Mutating a nanobody against 3-hydroxyacyl-ACP dehydratase

The target is 3-hydroxyacyl-ACP dehydratase from Flavobacteriaceae: MKIPITNLADLKKLLPHREPMMMVDSLLDFSEGKATVGFTILKDNLFVANNEFSETGLIEHMAQAAALYTGYKNYADNLPAKEGFIASIKTVSIQHLPKVNAYLKTEVAIVYELMHLTTVKLSIFNGNFEIANAEMNLMLNVS

The starting nanobody, numbered sequentially like the target, is: EVQLVESGGGLVQAGGSLRLSCVASGITLSGFSTAWYRQPPGNERDWVATILLGLPLYADSVKGRFTVSRDNAKNTLYLQMNSLEPEDTATYYCWDTGAGIWGQGTLVTVSS

In silico complex, binder last:
């Protein structure tokens, strides 16, 4: 798979989620410890009400962005497909709920890594504005 | 070791009911996201229902017929399936964000 990944069939190889519960639509960039994830909010999305994408939707989007990072990292490292998973959510801050048709770019950054525990920072941007962020602990299965 | 074990599947007539269970061991089911998916014979896996931060969410095809719930004391996720239809025939899988794994699945067959 070649970056950027925008094909839904390829994303499904990296994530357990399926339509309509998918809250990411692209992997735009990837490097060691960082990734950029894209997501366009469509009118029929599960988390849209009154033209607005909900707080719960933003949290799920960030969780799926973290999972996409770990899914692609395993693919890129020629490791068996191991689904990334969230052991806990440390912090969440939401400043603004985006509207239908917003194109979100979410940055995933590793902030701490020890053994099988990885802490990531997620930052959602709508244009040049950060609208939400979170820190999450990911746990990868160790063989 | 972390395991998710689904049970409660079987053969049922259309209009009938089944209750599926998913018991987690080696980990406590997360408070974040725990879900049911299904794979119809010869088809891709479909999303059925999720408990996300305590909020139950359903695919349109099962709304009003299926209910997802959890029992924290038993570390178990449930799927109550009512008014079953032949298109509900599938292997049903449990998934939990904290566990990061699939269960083995339980087969539900709905006959007309």
């Amino acid at each position: 798979m070649k970056i950027p990944i925008t094909n839904l069939a390829d994303l499904k190889k990296l994530l357990p989620h399926r339509e309509p519960m998918m809250m990411v639509d692209s992997l735009l960039d990837f490097s060691e410890g960082k990734a950029t994830v894209g997501f366009t909010i469509l009118k029929d999305n599960l988390f849209v009400a009154n033209n607005e994408f909900s707080e719960t939707g933003l949290i799920e989007h960030m969780a799926q962005a973290a999972a996409l990072y770990t899914g692609y990292k395993n693919y890129a490292d020629n490791l068996p497909a191991k689904e990334g998973f969230i052991a806990s959510i440390k912090t969440v801050s939401i400043q603004h709920l985006p509207k239908v048709n917003a194109y979100l770019k979410t940055e995933v950054a590793i902030v701490y890594e020890l053994m099988h525990l990885t802490t990531v920072k997620l930052s959602i941007f709508n244009g040049n504005f950060e609208i939400a962020n979170a820190e999450m602990n990911l746990m990868l299965n160790v063989s | 070791e972390v395991q998710l074990v689904e049970s409660g599947g079987g053969l049922v007539q259309a209009g009938g009911s089944l209750r599926l269970s998913c018991v987690a061991s080696g980990i406590t089911l997360s408070g974040f996201s725990t879900a049911w998916y299904r794979q119809p014979p010869g088809n891709e896996r479909d999303w059925v229902a999720t408990i996300l931060l305590g909020l139950p969410l359903y695919a349109d095809s099962v709304k009003g017929r299926f209910t997802v719930s959890r029992d924290n004391a038993k570390n178990t996720l449930y799927l109550q399936m009512n008014s079953l239809e032949p298109e509900d025939t599938a292997t049903y899988y449990c998934w939990d964000t904290g566990a990061g794994i699939w269960g083995q699945g339980t087969l539900v067959t709905v006959s007309s």

All structures and binding changes here are computational predictions, not measurements.

The first mutant combines T50M and G98Y. The nanobody's T50, in CDR2, rests against target M21, while G98, in CDR3, only grazes target F85 and I86. Under these mutations, predicted affinity falls sharply. The model finds no reliable placement for the mutant; either larger side chain might crowd the interface. The starting design is kept.

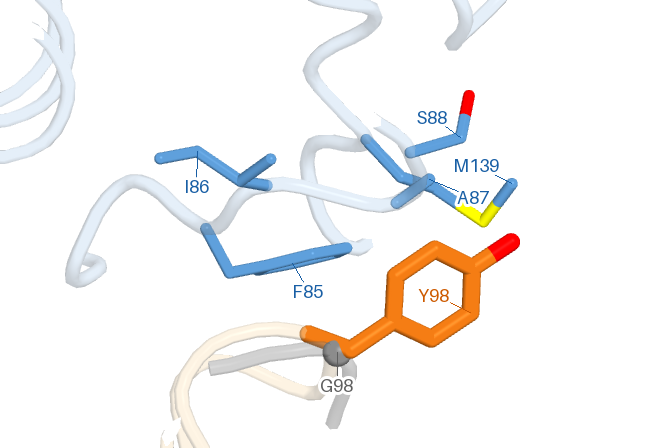
G98Y overlaid on the earlier design's pose near target F85, I86 and A87, with the old side chain gray, the new one orange and target residues blue. Each close-up shows one of several predicted models, with close polar atoms joined by dashes; the text follows the consensus of the predictions, so the two can differ.

T97Q changes a CDR3 residue that lies against target I86 and shares a backbone hydrogen bond with it. This mutation is predicted to strengthen binding. Q97 preserves both interactions, and the nanobody's W95 gains contact with target H17, so the longer side chain may help the loop settle. T97Q is carried forward.

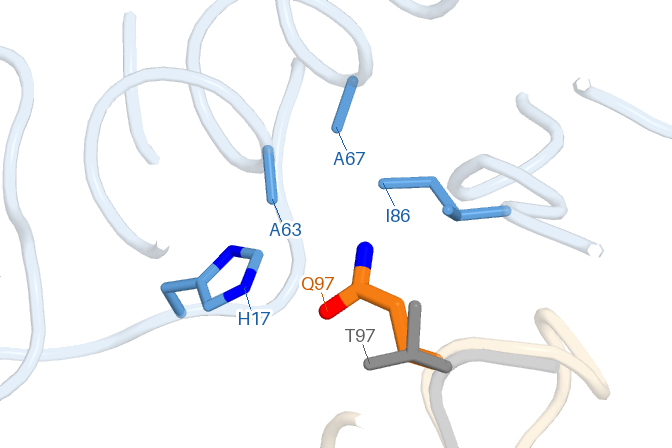
T97Q with target H17, A63, A67 and I86.

In CDR1, F32S replaces a ring that sits against target I59, A63 and I89. The result is modelled as a much looser binder than the best design so far, and is dropped. No dependable complex emerges, probably because a small, polar serine cannot cover this hydrophobic patch.

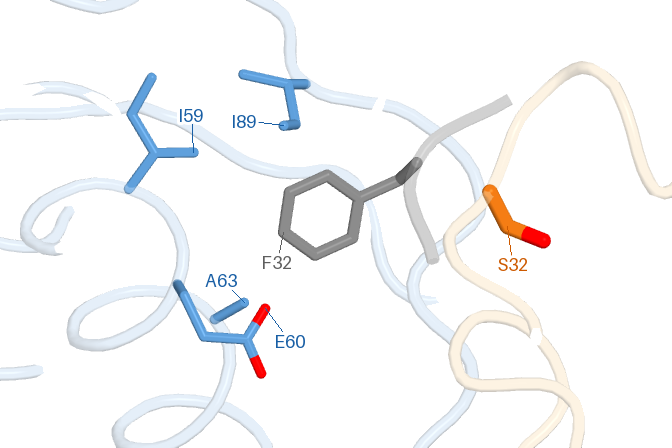
F32S overlaid on the earlier design's pose, beside target I59, A63 and I89.

The next mutant pairs F32W, at the same patch, with S33R, where the nanobody's serine lightly brushes target E60. Computed affinity drops steeply, and neither mutation is kept. The binding geometry becomes uncertain. Tryptophan may be too large for the patch, or arginine may lack room despite the opposite charge nearby.

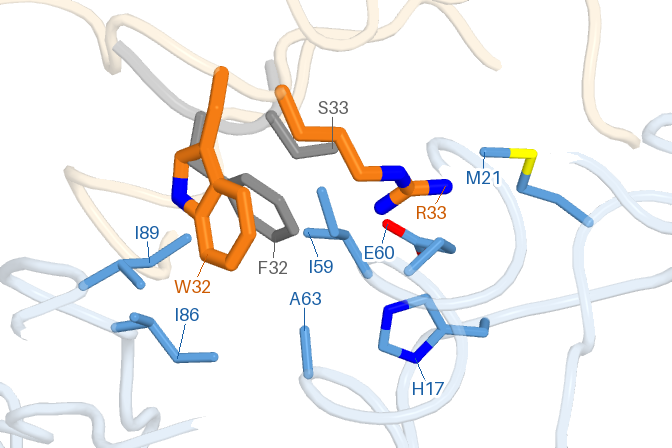
F32W and S33R with target I59, E60, A63 and I89.

L52N and Q97W alter two loops at once. L52, in CDR2, contacts target F47, T56 and E60, while Q97 holds on to target I86. The pair is predicted to weaken binding greatly and is discarded. The model cannot settle on an arrangement, which could reflect lost hydrophobic contact at 52, excess bulk at 97, or both.

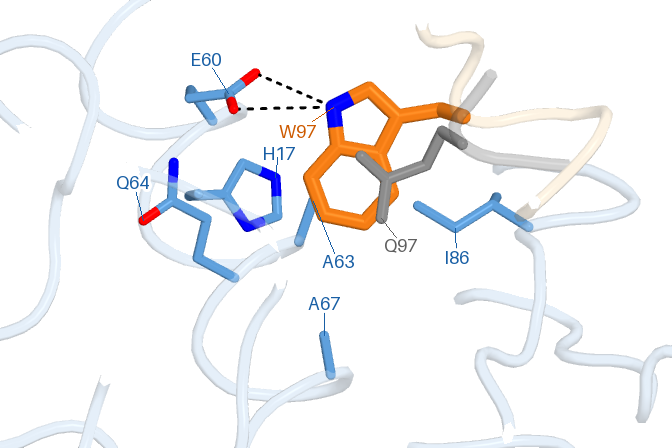
Q97W among target H17, E60, Q64 and I86.

W95F changes the CDR3 tryptophan lying against target P16 and H17. This mutant is expected to bind far more loosely than the best design so far, so W95 stays. There is no trustworthy structure to inspect, but an aromatic ring alone seems insufficient: the site may need tryptophan's broader face.

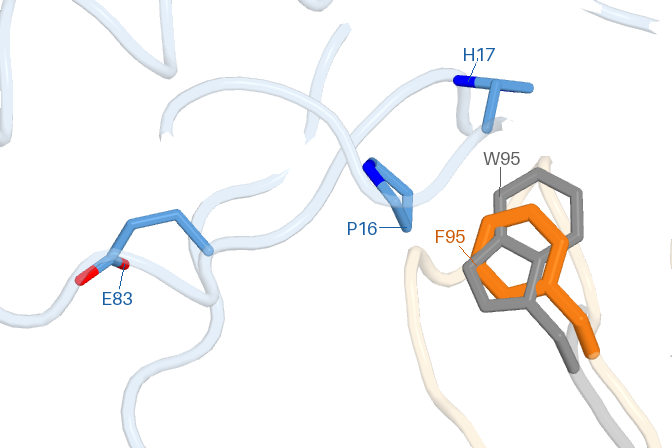
W95F beside target P16, H17 and E83.

G31S affects a CDR1 glycine with no consistent target contact. Under this mutation, predicted affinity rises, and S31 is retained. The serine has no steady partner on the target either, so contacts do not explain the gain. Replacing a flexible glycine may stabilize the loop that presents F32.

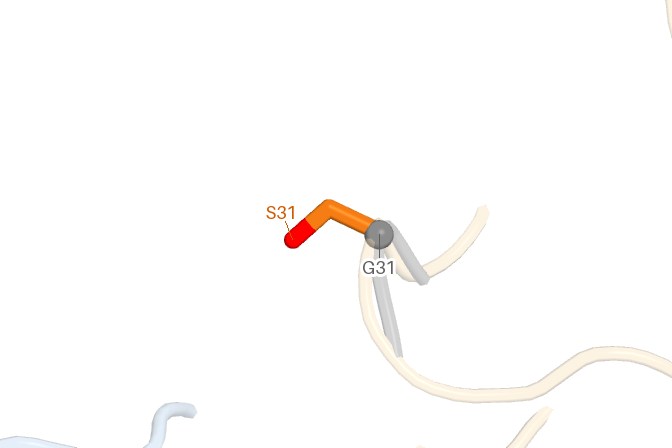
G31S, with no target residue close enough to be drawn.

L52F and Q97E return to the nanobody leucine touching target F47, T56 and E60 and the glutamine bonded through its backbone to target I86. Together they are predicted to weaken binding severely, and the mutant is set aside. Its position on the target is unresolved. A rigid ring may fit poorly at 52, though this pair alone cannot separate that effect from the new charge.

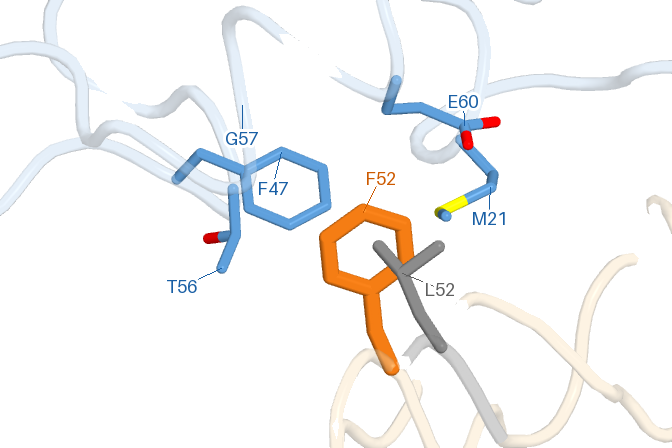
L52F with target M21, F47, T56 and E60.

Another mutant combines L52I and Q97E, at those same sites, with T34L, at a CDR1 position lacking steady target contact. It is modelled as a tighter binder than the best design so far, and all three mutations are carried forward. I52 keeps the leucine's partners, and L34 makes no lasting contact. E97 lies against target H17 and hydrogen bonds to it, despite sitting near the like charge of target E60. The backbone bond to target I86 passes to the nanobody's G98, and framework R45 bonds to the backbone of target P16. No single mutation can take the credit, but E97 is tolerated here, which points to L52F as the likelier problem in the previous mutant.

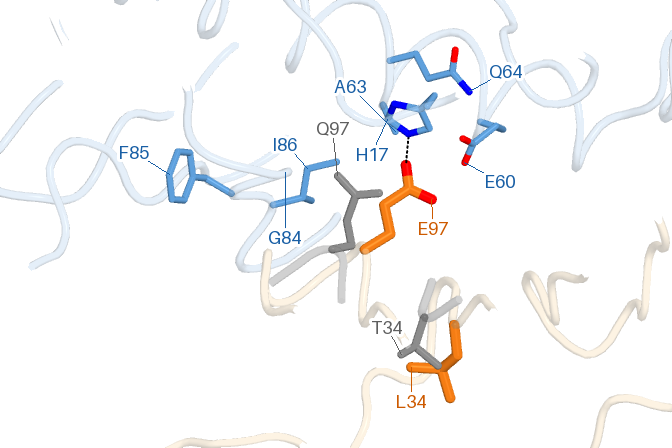
Q97E and T34L, with target H17, E60 and I86.

F32V, L57F and G100S come next. The nanobody's F32 now touches target I86 as well as I59, A63 and I89. L57, in CDR2, leans on target F47, and G100, in CDR3, skims target E83, G84 and F85. Computed affinity goes far down, and none of the three is adopted. No convincing complex is found. Valine may underfill the hydrophobic patch, although the other mutations could contribute.

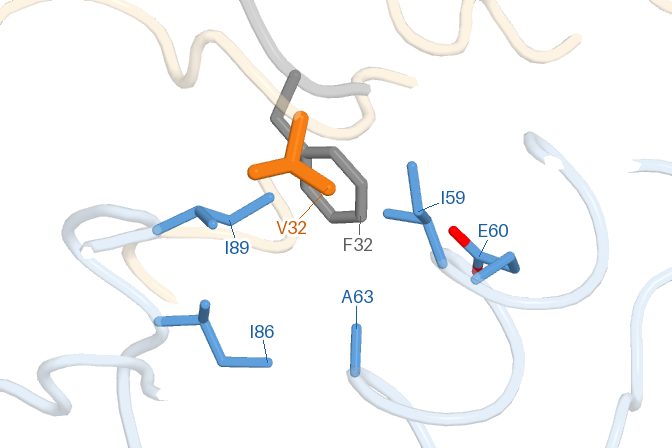
F32V facing target I59, A63, I86 and I89.

E97R reverses the charge of the nanobody residue that bonds to target H17 and lies near target E60. It is predicted to weaken binding substantially, so E97 remains. R97 keeps the H17 interactions and even forms a salt bridge with E60. Elsewhere, however, the nanobody's I52 loses target F47, G98 loses its backbone bond to target I86, and framework W102 loses target P16. Accommodating the long arginine apparently costs more across the interface than the charge pair returns.

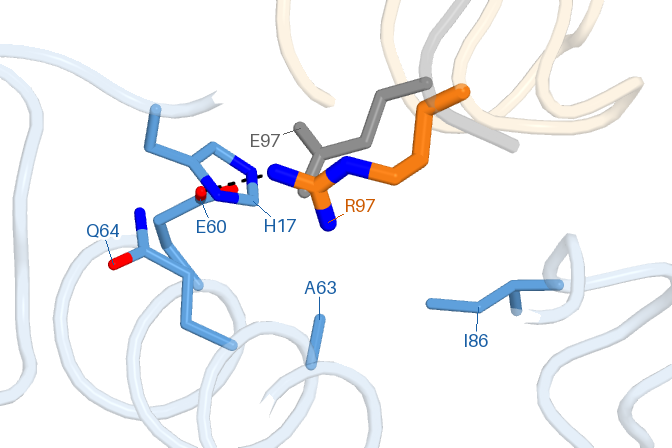
E97R with target H17, E60, Q64 and I86.

F32N, W95H and G100H change the nanobody's ring on the hydrophobic patch, its tryptophan on target P16 and H17, and its glycine beside target E83 to F85. The mutant is expected to be a far looser binder than the best design so far and is dropped. It cannot be placed with confidence. Trading two large aromatics for smaller, more polar residues is a plausible cause, given the earlier single mutations at 32 and 95.

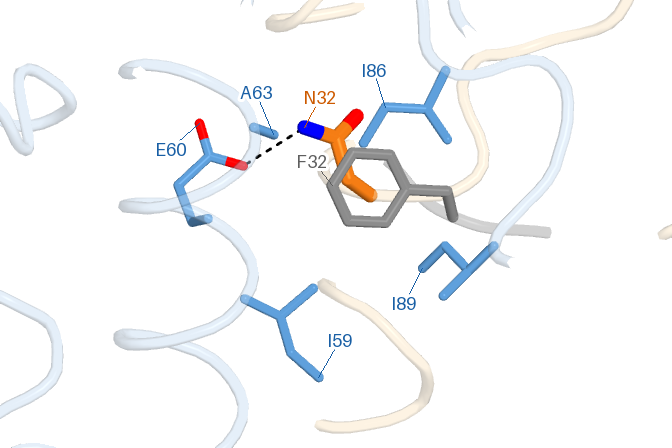
F32N near target I59, A63, I86 and I89.

T50M is now paired with A99N. The nanobody's T50 contacts target M21, and A99, in CDR3, just reaches target G84. Under this pair, predicted affinity falls a long way, and both are rejected. M50 still meets M21 and N99 grazes target F85, but R45 loses its bond to target P16, and E97 no longer lies snugly against target H17. The longer methionine may shift the nanobody, although it has not been tested alone.

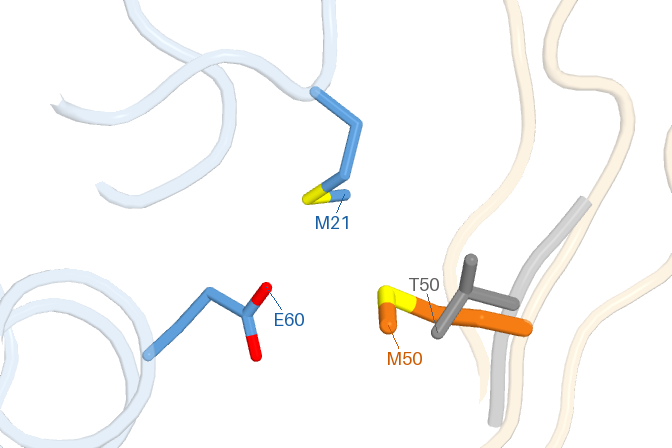
T50M beside target M21 and E60.

P56T and A99T replace a CDR2 proline without steady target contact and the same alanine near target G84. They are predicted to strengthen binding, and both are kept. The nanobody's T56 finds no regular partner and T99 only brushes target F85, but its L55 now rests on target F47. Removing the proline may let CDR2 adjust, though the two mutations' effects cannot be separated.

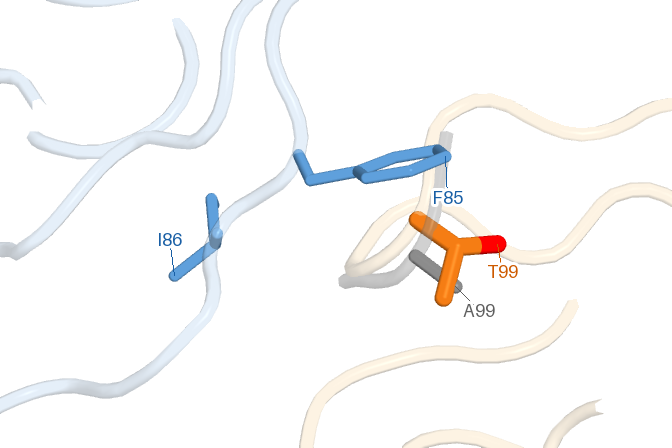
A99T with target F85 and I86.

L53V and G100N change a CDR2 leucine lying against target I59 and the CDR3 glycine that now skims target E83 and F85. The result is modelled as a much looser binder than the best design so far and is not kept. V53 loses steady contact with the target, while N100 makes only glancing contacts with target P16, K82, G84 and F85. Valine is probably too short to reach I59, and the loop may also need glycine's flexibility at 100.

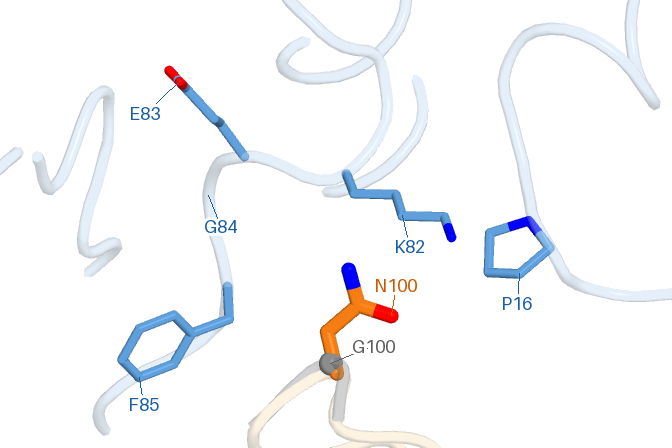
G100N near target P16, K82, G84 and F85.

The best design overall carries G31S, T34L, L52I, P56T, T97E and A99T, and is predicted to bind far more tightly than the starting nanobody: EVQLVESGGGLVQAGGSLRLSCVASGITLSSFSLAWYRQPPGNERDWVATIILGLTLYADSVKGRFTVSRDNAKNTLYLQMNSLEPEDTATYYCWDEGTGIWGQGTLVTVSS

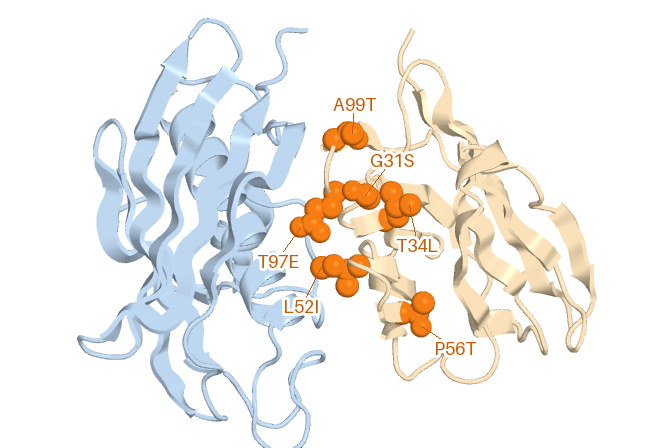
The final complex, with the target pale blue, the nanobody pale orange and side chains that differ from the start as orange spheres.

For this target, the predictions favor hydrophobic side chains of closely matched size. Single mutations make the clearest case for the nanobody's F32, on target I59, A63, I86 and I89, and its W95, on target P16, H17 and E83. In CDR2, the favored design puts aliphatic I52, L55 and L57 around target F47, L53 on target I59, and a compact T50 on target M21. The framework extends the interface, with W47 on target P20, M21 and L46, Y37 on target R18, and W102 on target P16.

The favored hydrogen bonds run from the nanobody's E97 to target H17, from the G98 backbone to target I86, and from R45 to the backbone of target P16. Serine is preferred to glycine at 31 even without a direct contact. The predictions argue against serine at 32, phenylalanine at 95, and arginine at 97, whose salt bridge comes with lost contacts elsewhere. More tentatively, since these changes appear only in combinations, they discourage enlarging 50 or 98, making 52 polar or aromatic, shortening L53, and replacing G100.